A nanobody against a response regulator receiver protein

A phenylalanine on one of the target's helices lay at the heart of this site, with an arginine on the same helix and an isoleucine on a nearby strand. The target was a response regulator receiver protein from the Terrabacteria group, possibly a single domain of it. All structures and binding outcomes here were computed, and none was measured in an experiment.

Target sequence: MNRKILIVDDEEDVRAIAKLGLEMAAGWNVLTASSGQEALKVAATHKPDVILLDMMMPDMDGRATLQQLKANPATKKIPVILLTAKLQQSDRESFTDMDVAAIFAKPFRPLKLAEQINEVLVAL

Starting nanobody sequence: QVQLVESGGGLVQPRGSLRLSCAASGFDIFFAGMSWYRQAPGKEREMVSTILSTGDLTNYSDSVKGRFTISRDNAKNTVYLHMNSLKPEDTAVYYCNAYYGDEEPWGQGTQVTVSS

Co-folded model of the target and the binder:
């Protein structure tokens, strides 16, 4: 109901519009991180209910970030939802065996994002 | 252009079984959350079942738990609703829906009628 969400994306406009959409649609507490390294610190400190994690980031990509989140006892139980623009059939293999709750395609609808996230959380 | 087409509806006797199919085109359901909804005459459309993009997590309304099973076949780009132990109360138009990026396609629906 009143959830704490961490959005991880290196693009400021993506973080801003996702944060605004979640706040407007659901009134959720939205945290942001602009890199995988920042995400690790924010997640360990604030313990969000869910992490929305971009796959393509320049310094520490989404796969590397996920691996470290799942290796750390403080954050390993936090469900992770991946965001990706890599939507080809050939891209499916890169997502196999990842410990994620769902994959969301980009672009996303900011005002519908909370509904999509909630569907993931209630299915856990 | 993204599209969902339902099929498999029909007339069935109580306690019978039916399988609905939802064929997707224009997008890959691997990357989508897929849902079944239904609407009986004079009632609001209600969620029946959802399957997440990974295919591991599912959710069901209380009225269908234990009787219906949602599944997907990514190779055929198709989602299924396996309906068992059908009741007259299950009579409705069944709709397939997806969340795929900024698209939210709906099918036109398939009628399921459970005779008394």
């Amino acid at each position: 109901m009143n959830r704490k969400i961490l959005i991880v994306d290196d693009e400021e406009d993506v973080r801003a519009i996702a944060k605004l959409g979640l706040e407007m649609a659901a009134g959720w507490n939205v945290l942001t991180a602009s890199s995988g390294q920042e995400a690790l610190k924010v997640a360990a400190t604030h313990k969000p209910d869910v992490i929305l994690l971009d796959m393509m980031m320049p310094d520490m990509d989404g796969r590397a970030t996920l691996q470290q989140l799942k290796a750390n006892p403080a954050t390993k139980k936090i469900p992770v939802i991946l965001l990706t623009a890599k939507l080809q059939q050939s891209d499916r293999e890169s997502f196999t065996d990842m410990d994620v709750a769902a994959i969301f395609a980009k672009p996303f609808r900011p005002l519908k994002l909370a509904e999509q996230i909630n569907e993931v959380l209630v299915a856990l | 252009q993204v599209q969902l087409v339902e099929s498999g509806g029909g007339l069935v006797q109580p306690r019978g079984s039916l399988r609905l199919s939802c064929a997707a085109s224009g997008f890959d359901i691997f990357f989508a959350g897929m849902s079944w909804y239904r609407q009986a005459p004079g009632k609001e459309r209600e969620m029946v079942s959802t399957i997440l993009s990974t295919g591991d997590l599912t959710n069901y309304s209380d009225s269908v738990k234990g009787r219906f099973t949602i599944s997907r076949d990514n190779a055929k780009n198709t989602v299924y609703l396996h309906m068992n132990s059908l009741k007259p109360e299950d009579t409705a138009v069944y709709y397939c829906n997806a969340y795929y990026g900024d698209e939210e396609p709906w099918g036109q629906g398939t009628q399921v009628t459970v005779s008394s």

Numbering runs sequentially along each chain, without an antibody scheme. Every mutation was in the nanobody and was made on the parent, meaning the best design so far.

Trial 1 made G55K in CDR2, where the glycine had no steady contact with the target. In predicted binding, this was an improvement over the parent. The lysine formed a salt bridge with target D99, which probably outweighed the loss of binder S53's contacts with target I103 and binder T54's with target A102. G55K was carried forward.

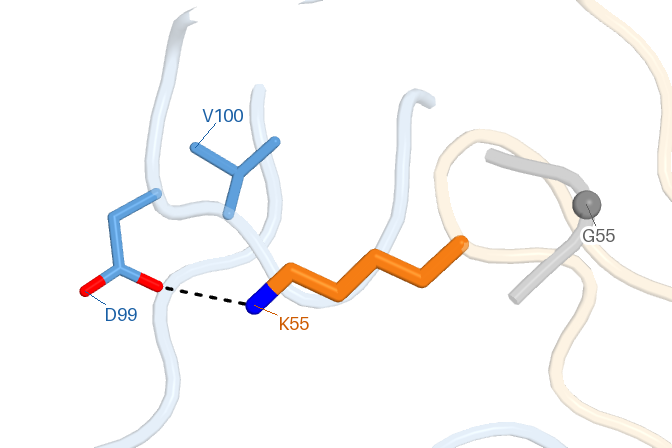
G55K near target D99 and V100, with the old side chain gray, the new one orange and target residues blue. The close-ups each come from a single predicted structure, whose polar contacts are dashed; the text goes by what most predictions agree on, which may be fewer bonds.

Trial 2 made Y100E in CDR3, replacing a tyrosine that rested against target L87 and A105. Carrying it, the binder was predicted to bind less well than the parent. The glutamate paired with target K86 but left L87 and A105, and binder F30 lost target F95 and I103. An exposed salt bridge was apparently a poor exchange for nonpolar packing.

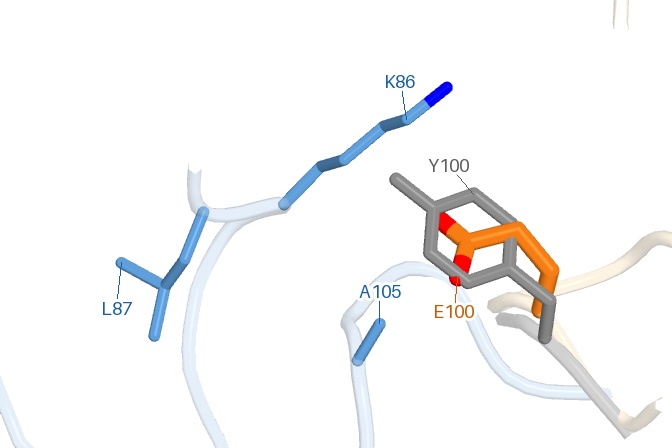
Y100E with target K86, L87 and A105.

Trial 3 tried D102F in CDR3. The aspartate touched target P107 and R109, and its backbone hydrogen-bonded to that of P107. In the model, the mutation left binding about where it was. The phenylalanine kept that bond and added one from its backbone to R109, but no longer packed against P107. The aspartate's charge therefore seemed dispensable, though the parent was retained.

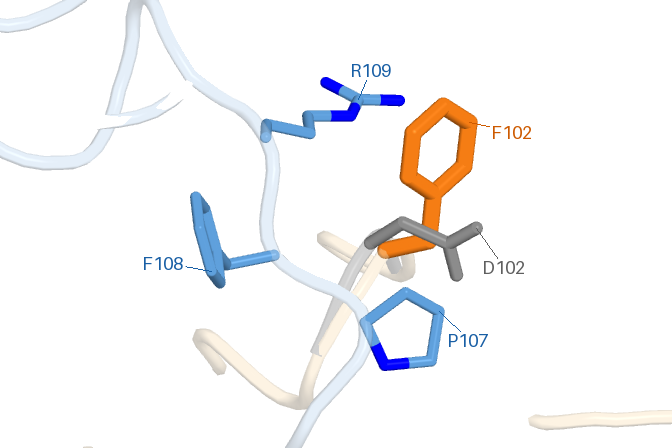
D102F with target P107, F108 and R109.

Trial 4 introduced T54P in CDR2, where the threonine leaned on target I103. For predicted binding, this was a step forward. The proline nestled against target V100, A102 and I103, and binder N59 reached target A123. Its compact ring probably suited this nonpolar patch while stiffening the loop. T54P joined G55K in the parent.

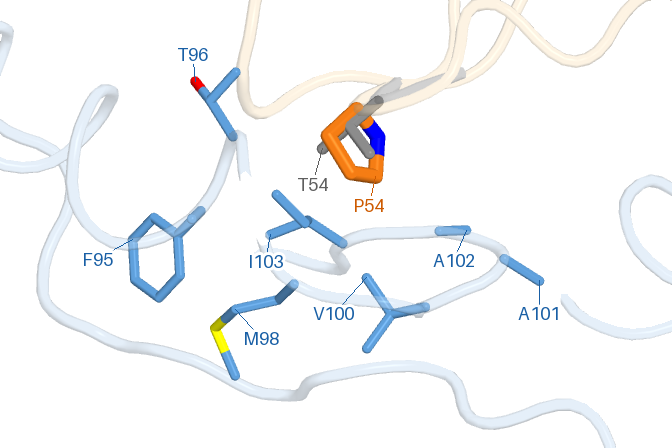
T54P among target F95, V100, A102 and I103.

Trial 5 combined P54I+Y99Q. The proline touched target V100, A102 and I103, while the CDR3 tyrosine lay against target R109, Q116 and E119 and hydrogen-bonded to E115. With both mutations, the binder's predicted binding was greatly impaired. The isoleucine touched only I103, and the glutamine offered just a hydrogen bond to R109. Binder F30 also lost target F95 and I103, and binder S53 lost the backbone-to-backbone hydrogen bond it made with I103 in the parent. Either mutation could have been responsible.

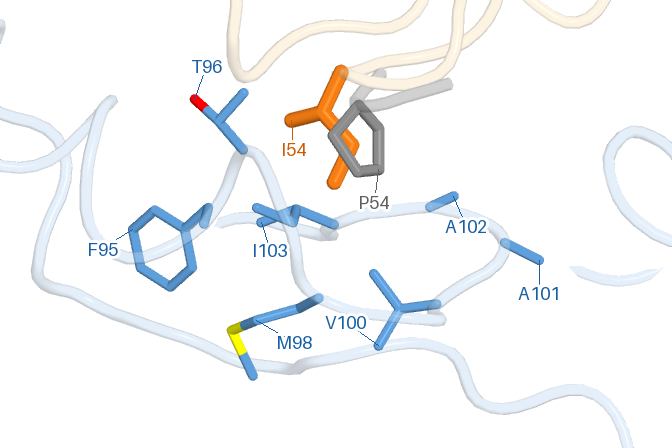
P54I among target F95, V100, A102 and I103.

Trial 6 made D28E+F30Y in CDR1. The aspartate formed a salt bridge with target R92, and the phenylalanine sat against target R92, F95 and I103. The pair appeared to leave the modelled binder worse at binding. Both new residues kept those partners, the glutamate added target Q89, and binder N59 slipped off target A123. These small shifts did not clearly explain the decline.

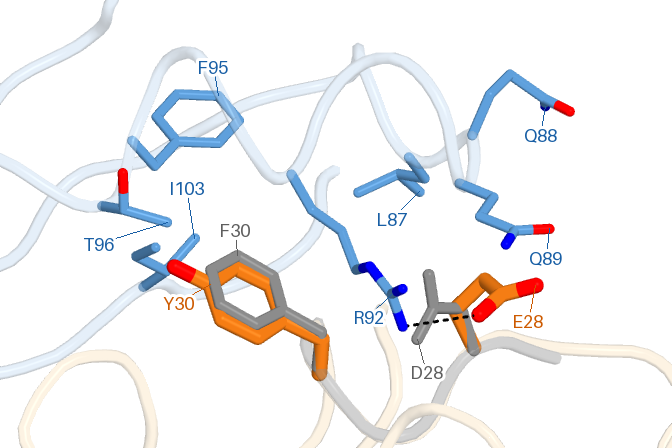
D28E+F30Y with target Q89, R92, F95 and I103.

Trial 7 tested G101L in CDR3, where the glycine only grazed target A105, P107, F108 and R109. In predicted binding, this was a step backward. The leucine met target A105 and K106, but binder Y100 lost A105 and binder D102 stopped packing on P107. A side chain here probably crowded its neighbors off the target.

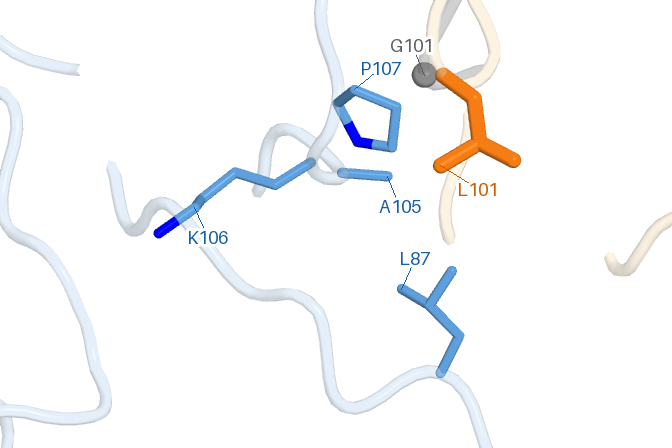
G101L with target A105, K106 and P107.

Trial 8 made P54F, replacing the proline that lay on target V100, A102 and I103. Carrying it, the binder was expected to bind far more weakly. The ring reached target F95, T96, V100 and I103, but binder F30 lost F95 and I103, and binder S53 traded its backbone pairing with I103 for another hydrogen bond. The larger residue seemed to compete with F30 for the same surface.

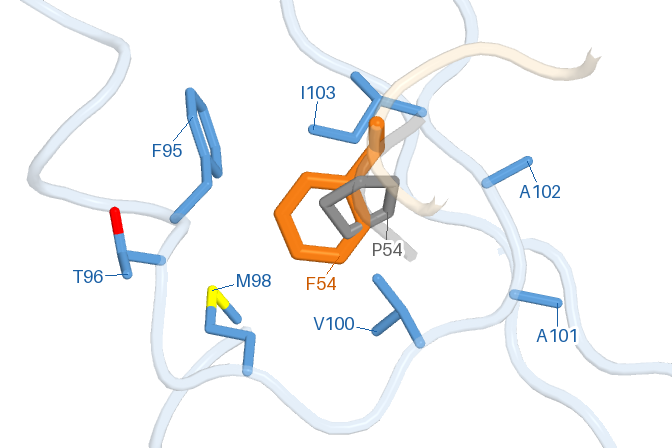
P54F among target F95, T96, V100 and I103.

Trial 9 tried E104I in CDR3, removing a glutamate that formed salt bridges with target R109 and K112. The model showed the binder to be no better or worse at binding. The isoleucine lay against the same residues, so packing along their long side chains may have replaced the charge pairing. The parent kept E104.

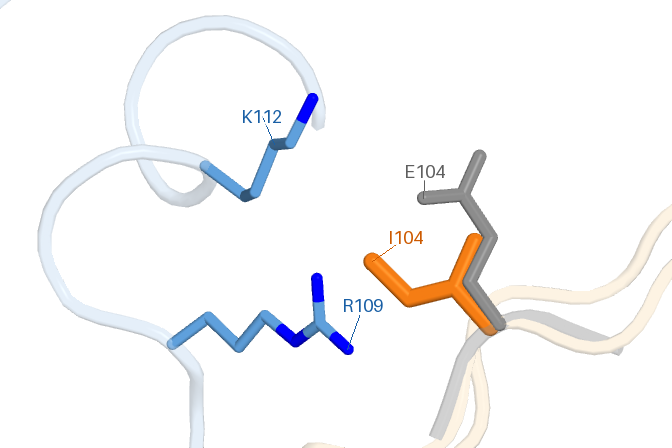
E104I with target R109 and K112.

Trial 10 made Y100F, taking the hydroxyl off the tyrosine that touched target L87 and A105. In predicted binding, this was neither a gain nor a loss. The phenylalanine kept the same contacts, suggesting that the ring did the work. The tyrosine stayed.

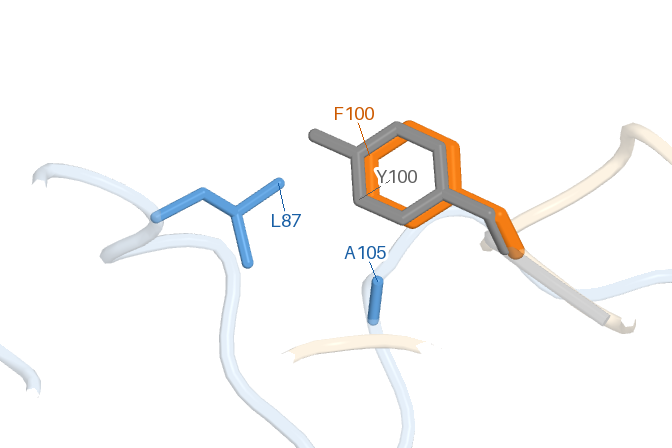
Y100F with target L87 and A105.

Trial 11 introduced P54L at the proline bordering target V100, A102 and I103. With it, predicted binding was impaired relative to the parent. The leucine touched target F95 and I103, while binder F30 again lost both and binder S53 lost its backbone pairing. Being nonpolar was evidently not enough, and proline's size or backbone shape probably mattered.

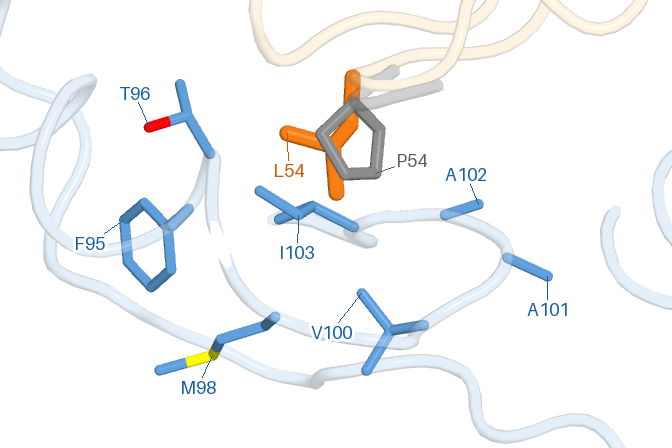
P54L among target F95, V100, A102 and I103.

Trial 12 combined P54F+T58A in CDR2. The proline contacted target V100, A102 and I103, and the threonine just brushed target A123. In the model, the pair left the binder far worse at binding. The alanine remained peripheral, while the phenylalanine met target F95, V100 and I103 and disturbed binder F30 and S53 as before. Since P54F alone had fared similarly, it was the likely cause.

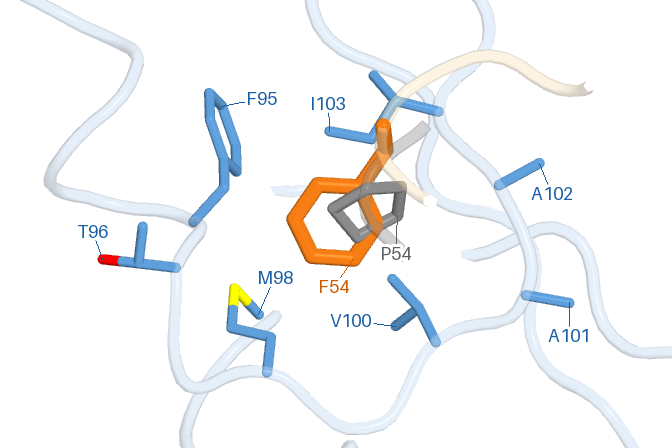
P54F among target F95, V100, A102 and I103.

Trial 13 made L57N+G101P. The CDR2 leucine lay against target A123 and L124, and the glycine skimmed the target loop around P107. For predicted binding, this was a large step backward. The asparagine exchanged its nonpolar contacts for a hydrogen bond to the backbone of target A101. The proline touched target A105, K106 and P107, but binder Y100 lost A105 and binder D102 lost P107, backbone bond included. Both mutations plausibly contributed.

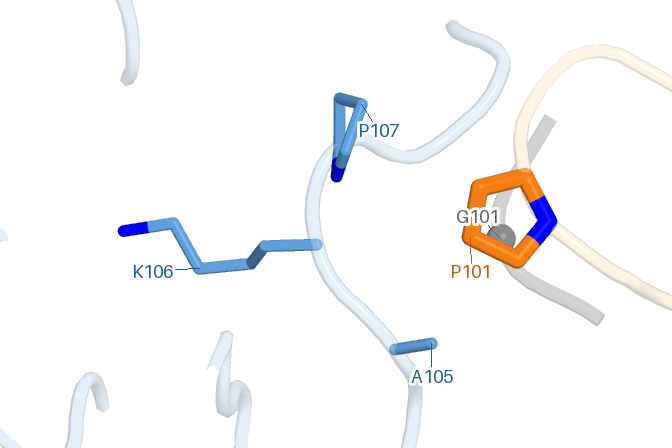
G101P with target A105, K106 and P107.

Trial 14 paired F31I+K55Y. The CDR1 phenylalanine spanned target L87, Q88, D91, R92 and F95, and the lysine held the salt bridge to target D99. Carrying both, the binder was predicted to bind more weakly. The isoleucine shifted to target K86, L87 and I103, and the tyrosine hydrogen-bonded to the backbone of target M98. Losing the broad aromatic contact, the charge pair or both could account for the result.

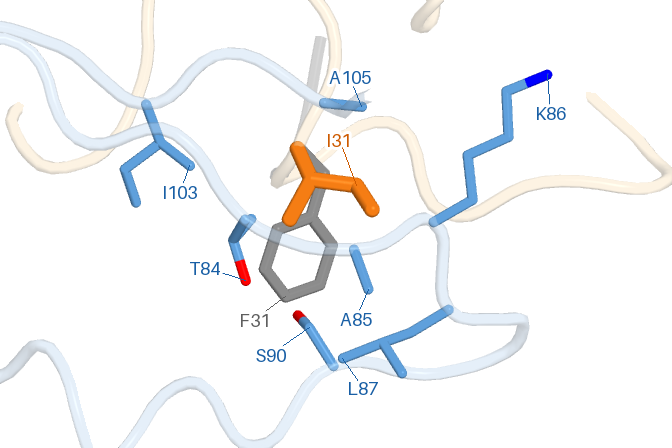
F31I with target K86, L87 and I103.

Trial 15 tested S53G in CDR2, where the serine's backbone hydrogen-bonded to that of target I103. The mutation appeared to leave the modelled binder worse at binding. The glycine lost that bond and hardly touched target A101 and A102. Glycine can make the same backbone bonds, so its extra flexibility may have let the loop drift.

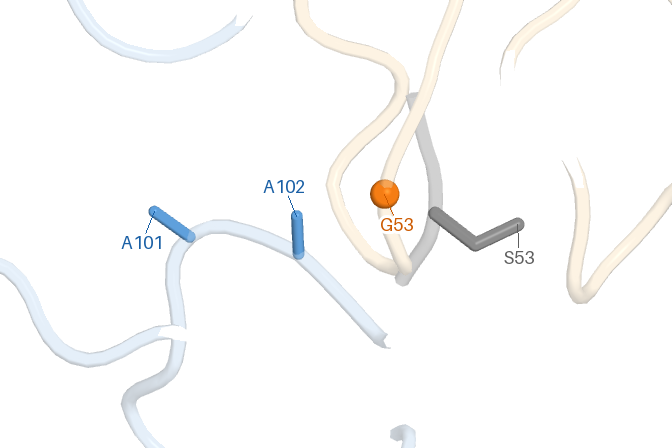
S53G near target A101 and A102.

Trial 16 made P54Y+L57P. The proline sat on target V100, A102 and I103, and the leucine on target A123 and L124. In predicted binding, this fell far behind the parent. The tyrosine hydrogen-bonded to the target backbone at F95, D97 and M98, yet binder F30 and S53 suffered the familiar losses, and the new proline made little contact. The added bonds apparently could not offset the disruption, though neither mutation was tested alone.

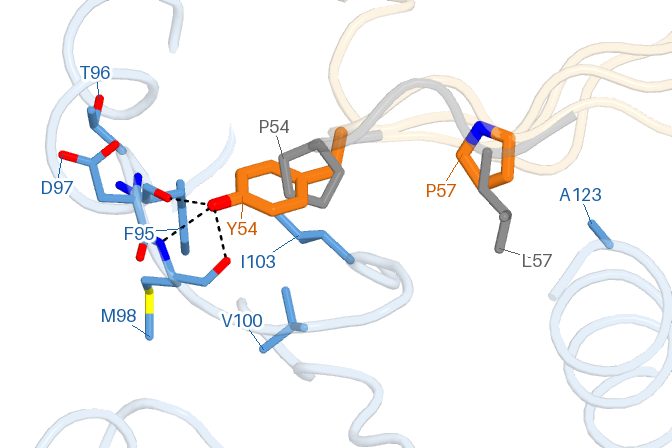
P54Y+L57P with target F95, D97, M98, I103 and A123.

Trial 17 combined N59Y+D102L. The CDR2 asparagine touched target A123, and the aspartate lay against target P107 and R109 with a backbone bond to P107. With both, the binder's predicted binding improved. The tyrosine covered target V122 and A123, the leucine kept the aspartate's contacts and added target F108, and binder framework Y37 gained a hydrogen bond to target E119. Broader nonpolar coverage probably helped, but the credit could not be divided. Both mutations were carried forward.

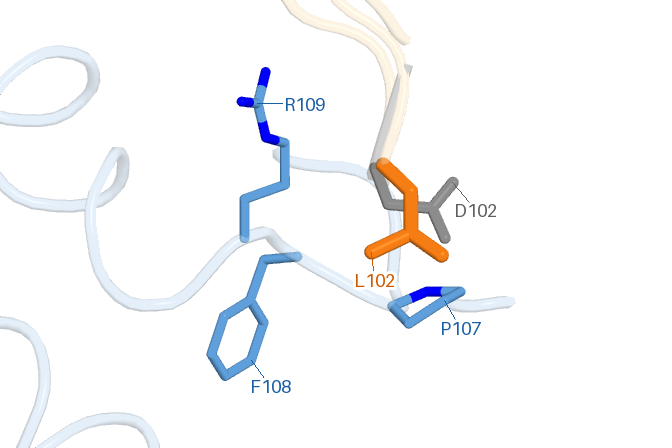
D102L with target P107, F108 and R109.

Trial 18 made T50R+Y100M. The CDR2 threonine scarcely reached target E119, and the tyrosine rested on target L87 and A105. In the model, the pair left the binder worse at binding. The arginine formed a salt bridge with E119, but binder Y37 lost its bond to that residue, while the methionine kept the tyrosine's partners. Competition for E119 or loss of the aromatic ring may have been the cost.

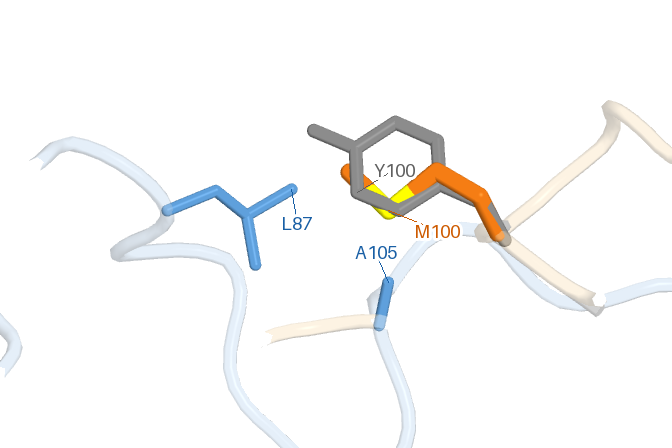
Y100M with target L87 and A105.

The best design overall came from trial 17 and carried T54P+G55K+N59Y+D102L. It was predicted to bind far better than the starting nanobody, with a confidently modelled interface.

Final nanobody sequence: QVQLVESGGGLVQPRGSLRLSCAASGFDIFFAGMSWYRQAPGKEREMVSTILSPKDLTYYSDSVKGRFTISRDNAKNTVYLHMNSLKPEDTAVYYCNAYYGLEEPWGQGTQVTVSS

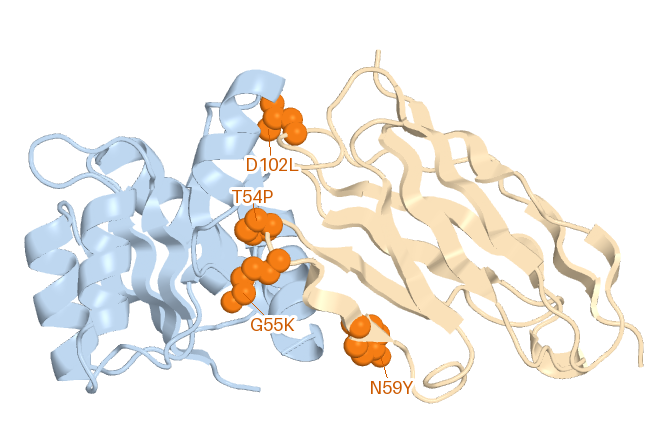
The final complex, with the target pale blue, the binder pale orange and side chains that differ from the start as orange spheres.

The predictions favored a binder that covered target L87, R92, F95 and I103 with F30 and F31, with D28 pairing with R92 alongside. In CDR2 they favored serine at 53 for its backbone pairing with target I103, a compact proline at 54, and lysine at 55 facing target D99. Binder L57 and Y59 supplied nonpolar cover for target V122 to L124, although neither was tested alone.

In CDR3, the preferred designs kept Y99 against the target helix bearing E115, an aromatic ring at 100 over target L87 and A105, and glycine at 101. Position 102 tolerated nonpolar side chains while its backbone bonded to target P107, and 104 did not need its charge. The predictions argued against bulky residues at 54, leucine at 101, glycine at 53, glutamate at 100, and, more generally, new contacts won by pushing established neighbors off the target.